# Mutating a nanobody against a Gryllotalpicola N-acetyltransferase

The starting design is a 114-residue nanobody that sits against an N-acetyltransferase from Gryllotalpicola, largely along the target's C-terminal helix and nearby loops. Every structure and binding outcome here is computed, not measured.

Target sequence: MDDSDTTVRDTGSRYLIAIGATDAGFLEYLDQGPRRVFLHTEVSPEFGGRGLAGQLVRAALDDVRAQGKRLVNFCPYVAGFLEKNHEWDELIDRPTPAVLEAVRAYSDR

Starting nanobody: QVQLVESGGGLVQVGGSLRLSCVVSGSVSFGGIMGWYRQAPGKRREMVADITRDDVTDYAGSVKGRFTISRDNAKKTSYLQMNNVKPEDTGVYYCRLIEGRKYWGQGTQVTVSS

Predicted starting complex, target first:
């Protein structure tokens, strides 16, 4: 499997990172108004150590910017990433009551 | 593997105060949204309060001004300070963490007596 085959795609609720035809991880999100809310990031253990989580997060953040959206982040991995990488700082919003209600409603599904 | 344990429930007189604690253990960073819910007999479980890692809070209208949610991230613990309690505050109180999934505690009984 060739690292040049790494792709990230948006399903409408997840950014999926794949190597070739094999899904290796995801970043789950929901939208609330102008805000994309990052909820959870997971990369399968067998793909660990390849920098895939960082690639996934970079692609997701770039997409949030490209779509003209704001970011509210609840994903611990992304929080650590943003502490070390400031290129996306202008996107970051604090949570609002409406965002918290949306997250509660989403988590009930 | 992830466990939420509530404590501090019990009997409290109308107008009194009680502090609930929720300790989280297991394979979570405790970076998610902590919350408290309650359920009275025969009623649906209802949201009481939420708090984010950065202390942004949200409260049900029925408890606003009387209850305060807080968290100690170093201890992986959330607190609910219940002041000026009313009979309608009686129920089983559950803590909940949203971190990838929704995790629930087992609940602690609060009984408000006149």
């Amino acid at each position: 499997m060739d690292d040049s085959d790494t792709t990230v795609r948006d399903t409408g609720s997840r950014y999926l990172i794949a190597i070739g035809a094999t899904d290796a991880g995801f970043l789950e999100y929901l939208d609330q108004g102008p805000r994309r809310v990052f909820l959870h990031t997971e990369v399968s253990p067998e793909f660990g150590g390849r920098g895939l989580a960082g690639q996934l997060v970079r692609a997701a953040l770039d997409d949030v910017r490209a779509q003209g959206k704001r970011l509210v982040n609840f994903c611990p991995y992304v929080a650590g990433f943003l502490e070390k990488n400031h290129e996306w700082d202008e996107l970051i919003d604090r949570p609002t009551p409406a965002v918290l209600e949306a997250v509660r409603a989403y988590s009930d599904r | 593997q992830v466990q939420l344990v509530e404590s501090g429930g019990g009997l409290v007189q109308v107008g009194g105060s009680l502090r609930l604690s929720c300790v989280v253990s297991g394979s979570v960073s405790f970076g998610g949204i902590m919350g408290w819910y309650r359920q009275a007999p025969g009623k649906r479980r209802e949201m009481v309060a939420d708090i984010t890692r950065d202390d942004v809070t949200d409260y049900a209208g029925s408890v606003k001004g009387r209850f305060t949610i807080s968290r100690d991230n170093a201890k992986k613990t959330s607190y609910l300070q219940m002041n000026n309690v009313k009979p309608e505050d009686t129920g089983v109180y559950y803590c909940r963490l949203i971190e990838g999934r929704k995790y629930w505690g087992q609940g602690t009984q609060v009984t408000v007596s006149s």

Numbering runs sequentially along each chain, without an antibody scheme. In CDR1, Ile33 rests against target Phe74 and Val103. In CDR2, Thr52 and Val56 cover target Pro95, while Asp50 and Asp58 form salt bridges with target Arg104, which framework Met47 also contacts. CDR3 spans the target from Pro76 to Asp108. Each variant is compared with the parent sequence, meaning the best design so far.

## 1. V56I and R96L

The nanobody's Val56, in CDR2, lies against target Pro95, and its Arg96, in CDR3, only grazes target Arg104. With isoleucine and leucine in their places, predicted affinity decreases. Ile56 extends to target Arg94, but Leu96 finds no stable partner and Ile98 loses target Ser107. Removing the arginine may disturb CDR3, though either mutation could be responsible. The parent sequence stays.

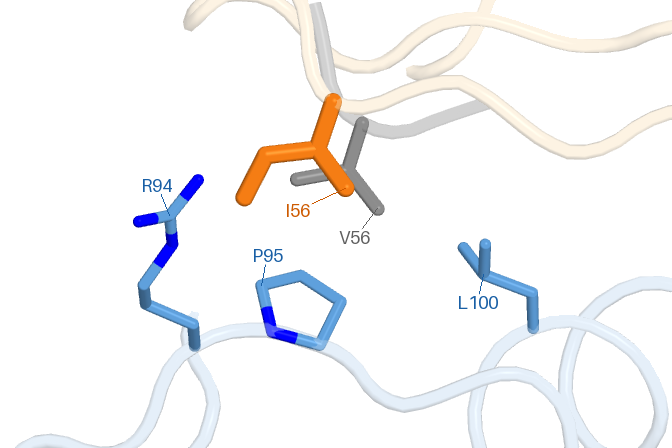
V56I near target Arg94, Pro95 and Leu100, with the old side chain gray, the new one orange and target residues blue. Dashes in these pictures mark polar contacts in a single prediction; the text goes by what most predictions agree on, which may be fewer bonds.

## 2. G31E and E99Y

Gly31 in CDR1 brushes target Phe74, while Glu99 in CDR3 leans on target Pro76. Predicted affinity rises, and this variant becomes the parent sequence. Tyr99 spreads across target Phe74, Cys75 and Pro76, a nonpolar patch that plausibly suits a ring better than a carboxylate. Glu31 lands near the like charge of target Glu83, so the tyrosine looks the likelier contributor, but the pair does not separate them.

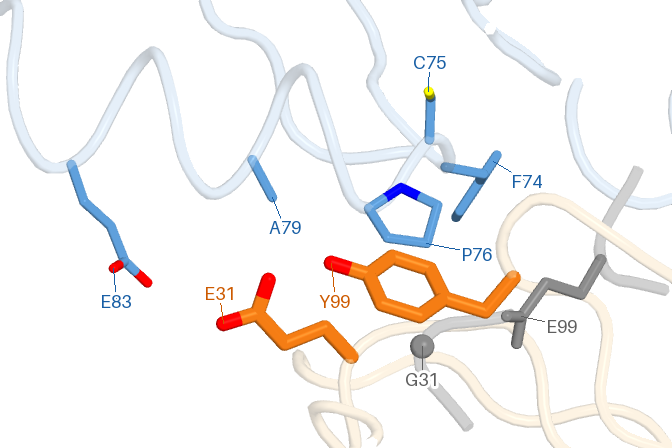
E99Y and G31E with target Phe74, Cys75, Pro76, Ala79 and Glu83.

## 3. D54N and G100A

Asp54 in CDR2 contacts target Arg94 and hydrogen-bonds to it through the backbone. Gly100 in CDR3 uses its backbone to bond with target His40 and the main chain of target Phe74. The variant is much less likely to bind, by the model, which cannot place it reliably. Even a methyl group may crowd such a close backbone approach, although lost charge near Arg94 could also matter. Both mutations are dropped.

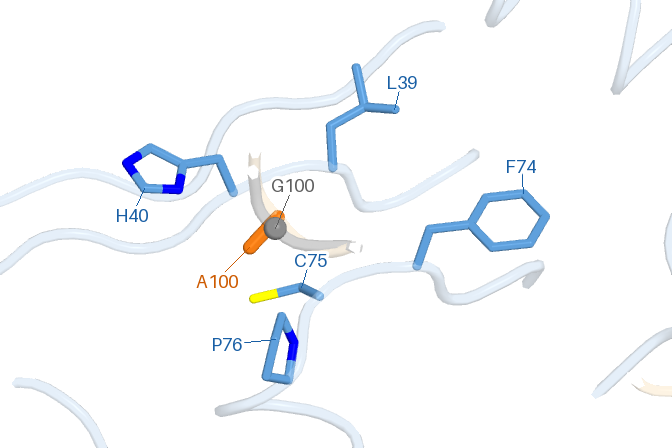
G100A, drawn in the parent's pose, beside target His40, Phe74 and Pro76.

## 4. Y99R and R101K

In CDR3, Tyr99 covers target Phe74, Cys75 and Pro76, and Arg101 lies against target His40 while pairing with target Glu42. Computed binding goes down, leaving the parent sequence unchanged. The nanobody shifts, Arg99 only skims target His40 and Pro76, and Lys101 holds no lasting contact. Losing the ring, the salt bridge or both could explain this. Keeping a positive charge at position 101 is not enough to preserve its pairing here.

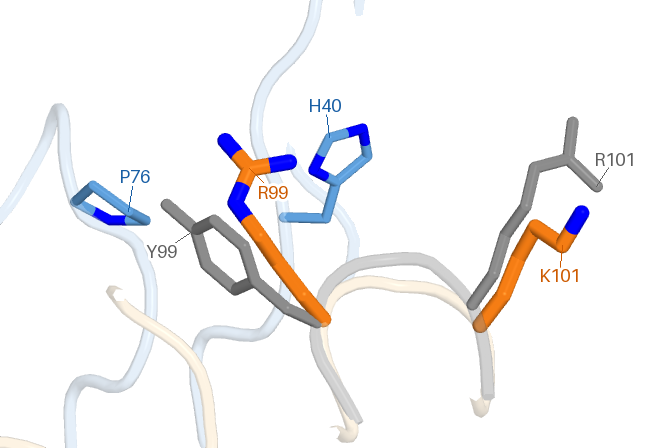
Y99R and R101K near target His40 and Pro76, with the parent overlaid on the variant's pose.

## 5. D50W and D55Q

Both sites are in CDR2, where Asp50 makes a salt bridge with target Arg104 and Asp55 has no consistent partner. Predicted affinity falls sharply, and the variant is set aside. Trp50 touches target Leu100, Val103 and Arg104, while Gln55 remains unengaged. The indole's extra surface probably fails to repay the lost charge pair, and its bulk may displace neighbors, since the nanobody's Asp54, Val56 and Ile98 each lose a contact. A contribution from D55Q cannot be excluded.

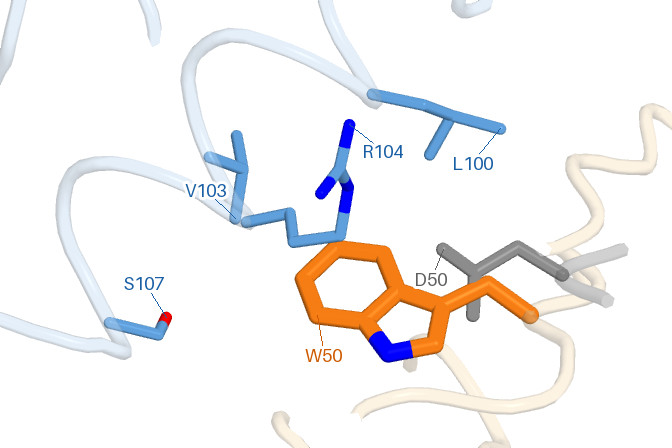
D50W among target Leu100, Val103, Arg104 and Ser107.

## 6. Y99V and G100I

These adjacent CDR3 residues supply the ring over target Phe74, Cys75 and Pro76 and the backbone bonds to target His40 and Phe74. Replacing them brings a large decrease in predicted affinity, so the parent sequence is kept. No dependable bound arrangement emerges. Valine offers less surface than tyrosine, and two consecutive beta-branched residues may prevent the loop from taking the shape that glycine allows.

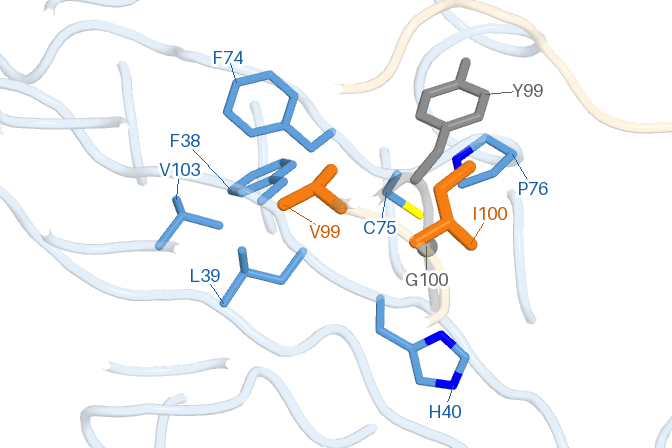
Y99V and G100I, drawn in the parent's pose, near target His40, Phe74, Pro76 and Val103.

## 7. T52V and I98Y

Thr52 in CDR2 sits against target Pro95 and Leu100, and Ile98 in CDR3 touches target Val103. Computed binding goes up, and both mutations are carried forward. Tyr98 reaches target Leu39, Phe74, Val103, Tyr106 and Ser107, and hydrogen-bonds to the backbone of Leu39. Val52 trades a hydroxyl for a methyl in nonpolar surroundings and adds target Phe74. Both seem to fit their sites better, so either may contribute. Elsewhere, the nanobody's Asp55 gains a salt bridge with target Arg94, while its Lys102 loses one with target Asp108.

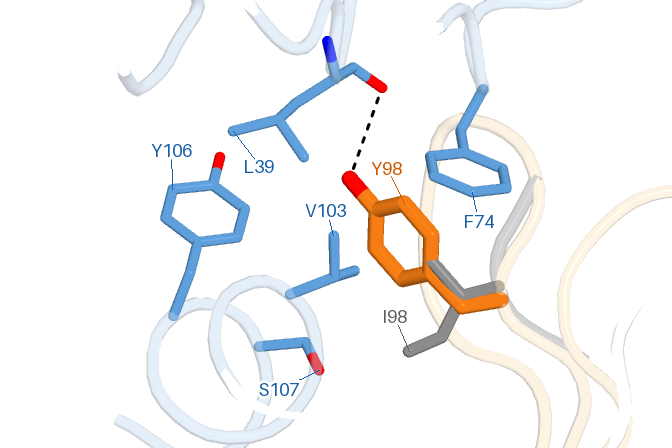
I98Y with target Leu39, Phe74, Val103, Tyr106 and Ser107.

## 8. Y98S

The nanobody's Tyr98 bridges the target's Leu39 strand, Phe74 loop and C-terminal helix. With serine there, predicted affinity falls steeply, and the tyrosine is retained. The model finds no convincing placement for this variant. Serine keeps a hydroxyl, but is presumably too short to reach the backbone of target Leu39 or fill the space the ring occupies.

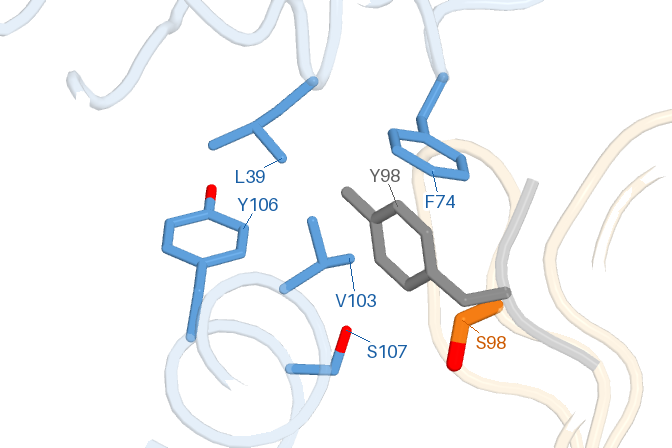
Y98S with target Leu39, Phe74, Val103, Tyr106 and Ser107.

## 9. Y99E

Tyr99 in CDR3 now rests on target Phe74 and Pro76, and this mutation restores the starting glutamate. The model rates the variant far less likely to bind, so the parent sequence stands. Glu99 makes no persistent contact, and neighboring Tyr98 loses target Phe74, Tyr106 and its bond to Leu39. As a single mutation, this suggests that the ring at 99 both covers the nonpolar patch and helps seat its neighbor.

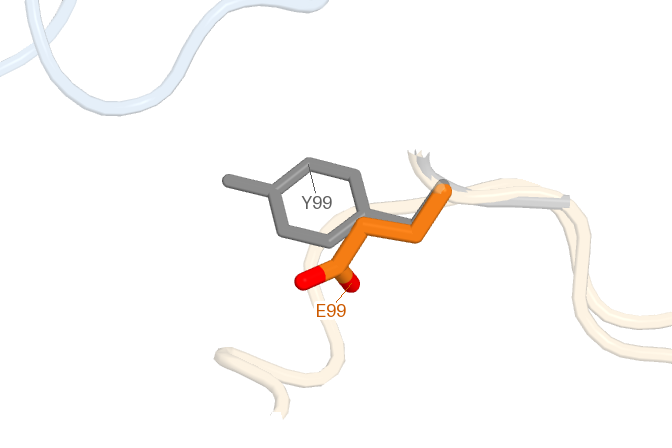
Y99E, with the parent overlaid on the variant's pose and no target residue close enough to draw.

## 10. T57V and G100H

Thr57 in CDR2 makes glancing contact with target Pro97, while Gly100 in CDR3 holds its backbone bonds to target His40 and Phe74. Computed binding goes down a long way, and neither mutation is kept. Val57 stays peripheral. His100 lies against target His40, but both backbone bonds disappear, and Tyr98 and Tyr99 let go of target Phe74. The changes cluster in CDR3, pointing to the histidine as the likelier cause.

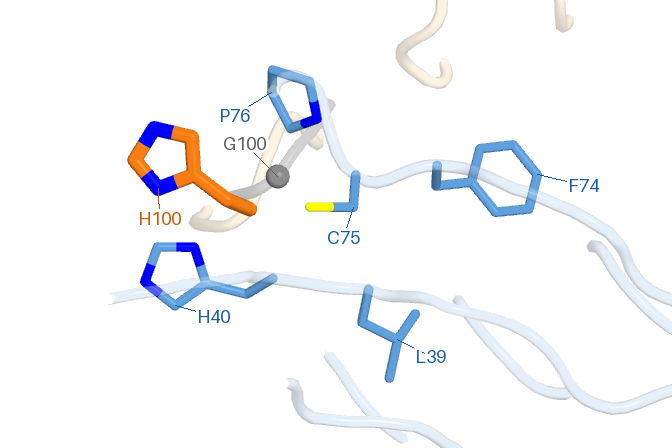
G100H beside target Leu39, His40, Phe74 and Pro76.

## 11. Y99F

This mutation removes only the hydroxyl from the nanobody's Tyr99, which lies on target Phe74 and Pro76. Predicted affinity is essentially unchanged, and the parent sequence keeps tyrosine. Phe99 covers the same residues along with target Cys75. The ring therefore appears to do the work, with little help from the hydroxyl.

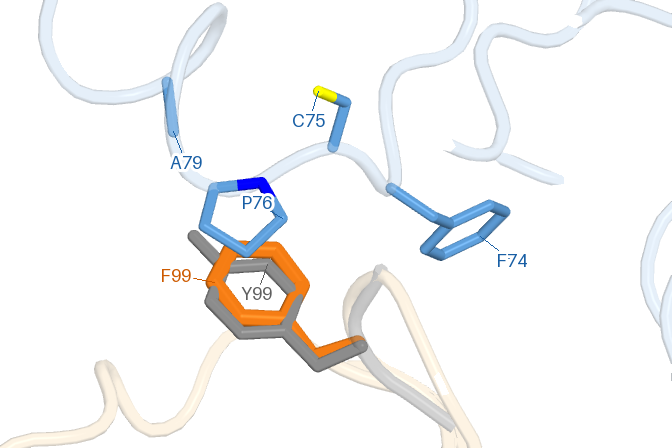
Y99F with target Phe74, Cys75, Pro76 and Ala79.

## 12. R53D

Arg53 in CDR2 sits close to target Arg94, putting two positive charges together. Predicted affinity increases when it becomes aspartate, giving a new parent sequence. Asp53 nestles against target Arg94 and forms a salt bridge with it. The natural reading is that a repulsion has become an attraction. Nearby, the nanobody's Asp50 gains contact with target Leu100, while its Val56 loses target Thr96 and Leu100.

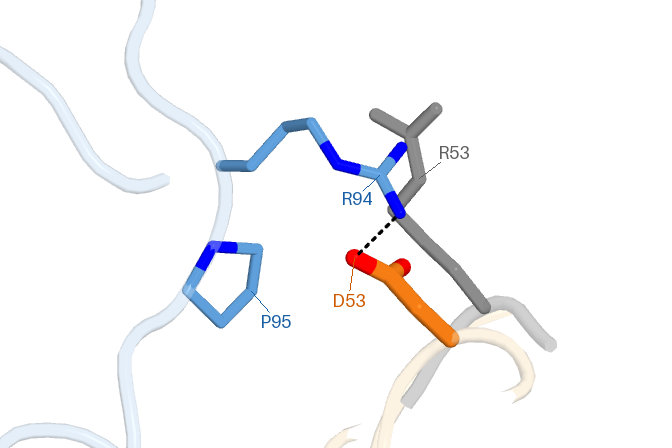
R53D beside target Arg94 and Pro95.

## 13. E31D and Y98G

Glu31 in CDR1 just reaches target Ala79. Tyr98 in CDR3 bonds to the backbone of target Leu39 and contacts target Phe74, Val103, Tyr106 and Ser107. This variant is far less likely to bind, by the model, and is discarded. Its position on the target is unresolved. Shortening a peripheral acid seems minor beside removing the whole tyrosine side chain, which serine alone also fails to replace.

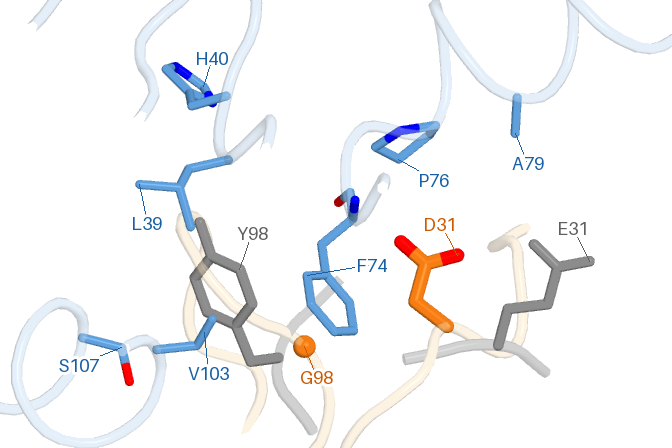
Y98G and E31D, drawn in the parent's pose, near target Leu39, Phe74, Ala79 and Val103.

## 14. D50N and G100P

Asp50 in CDR2 touches target Leu100 and pairs with target Arg104, and Gly100 in CDR3 bonds to target His40 and Phe74. Predicted affinity decreases greatly, so the parent sequence remains. Neutral Asn50 loses the salt bridge and keeps only faint contacts. Pro100 meets target His40 and Pro76 without either backbone bond, which fits its rigid ring and missing amide hydrogen. Tyr98 also loses its bond to target Leu39. Either mutation could be costly.

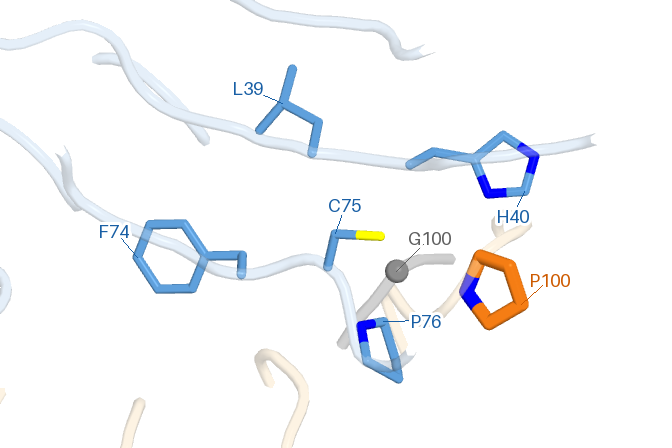
G100P beside target Leu39, His40, Phe74 and Pro76.

## 15. D53Q and Y98I

The nanobody's Asp53 pairs with target Arg94, and its Tyr98 spans the site from target Leu39 to Ser107. With glutamine and the starting isoleucine, computed binding goes down, and the variant is not adopted. Gln53 hydrogen-bonds to target Arg94 and touches Pro95, but cannot form a salt bridge. Ile98 reaches only target Val103, and the nanobody's Arg96 loses its links to target Ser107 and Asp108. Each replacement seems to offer a reduced version of the parent's interaction.

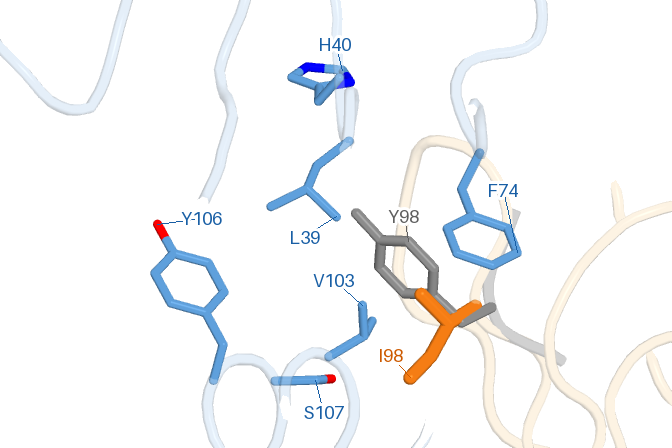
Y98I with target Leu39, Phe74, Val103, Tyr106 and Ser107.

## 16. G100R

Here only Gly100 changes, the CDR3 residue whose backbone bonds to target His40 and Phe74. Predicted affinity falls heavily, and glycine stays. Arg100 contacts and hydrogen-bonds to target His40, but the main-chain link to Phe74 is gone, as is the salt bridge from the nanobody's Asp53 to target Arg94. This isolated mutation supports the idea that a side chain here obstructs the close approach of the two backbones.

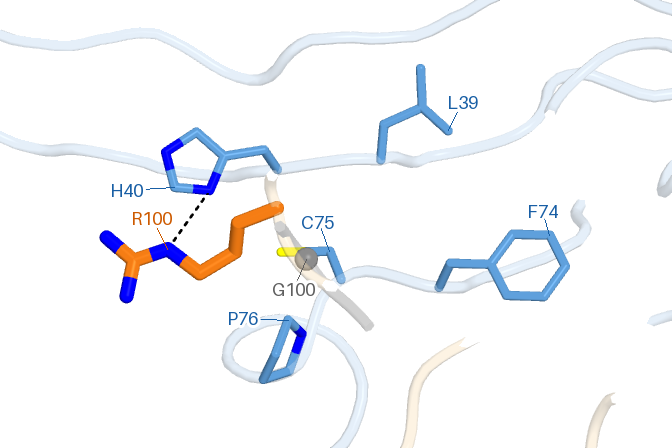
G100R beside target Leu39, His40, Phe74 and Pro76.

## 17. D53E and Y98E

Asp53 in CDR2 lies against target Arg94 in a salt bridge, while Tyr98 in CDR3 contacts target Phe74 and the helix and bonds to target Leu39. Computed binding goes down sharply, and the parent sequence is retained. Glu53 preserves the salt bridge. Glu98 touches target Val103 and hydrogen-bonds to Ser107, but gives up Leu39, Phe74 and Tyr106. A carboxylate in this largely nonpolar site is the more probable culprit, though the two mutations are not separated.

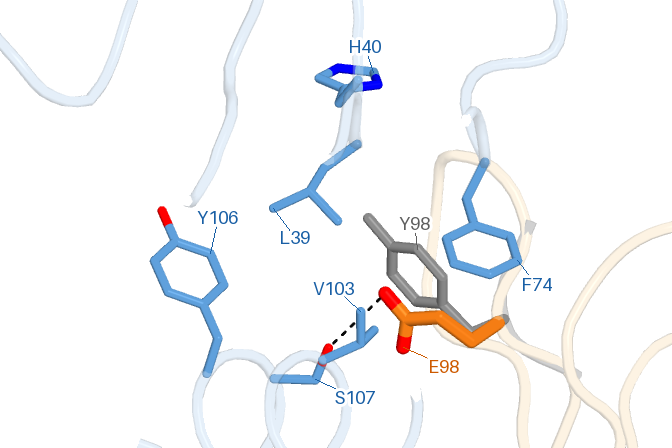
Y98E with target Leu39, Phe74, Val103, Tyr106 and Ser107.

## What this target wants from a binder

The best design is variant 12, carrying G31E, T52V, R53D, I98Y and E99Y. Its predicted affinity is far above that of the start, and its interface is modelled with confidence.

Final nanobody: QVQLVESGGGLVQVGGSLRLSCVVSGSVSFEGIMGWYRQAPGKRREMVADIVDDDVTDYAGSVKGRFTISRDNAKKTSYLQMNNVKPEDTGVYYCRLYYGRKYWGQGTQVTVSS

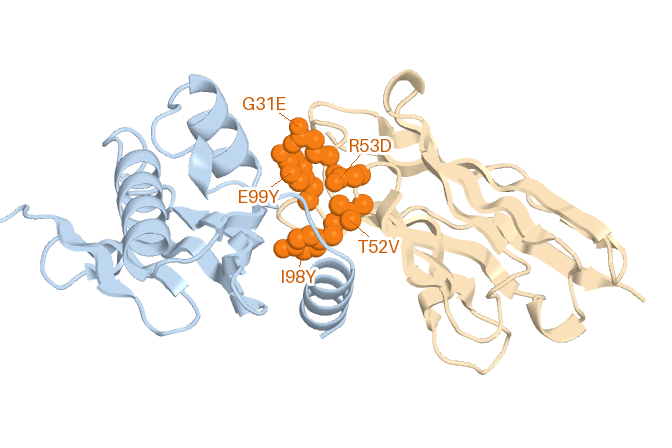
The final complex, with the target pale blue, the nanobody pale orange and side chains that differ from the start as orange spheres.

The predictions favor a CDR3 with two aromatic residues followed by glycine. Position 98 suits tyrosine, which lies among target Phe74, Val103 and Tyr106 and bonds to the backbone of Leu39. Position 99 takes tyrosine or phenylalanine over target Phe74 and Pro76. Gly100 brings the nanobody's backbone up to target His40 and Phe74.

Around this core, the models place nonpolar Ile33 and Val52 against target Phe74 and Leu100, and match charges at the edges. The nanobody's Asp53 and Asp55 meet target Arg94, its Asp50 and Asp58 meet target Arg104, and its Arg96 meets target Asp108. Of these charged positions, only 53 is tested alone, and Glu31 has no demonstrated benefit of its own.

The predictions argue against small or charged residues at 98 and 99, any of the tested replacements for Gly100, a positive charge facing target Arg94 and, more tentatively, removing the acid at position 50.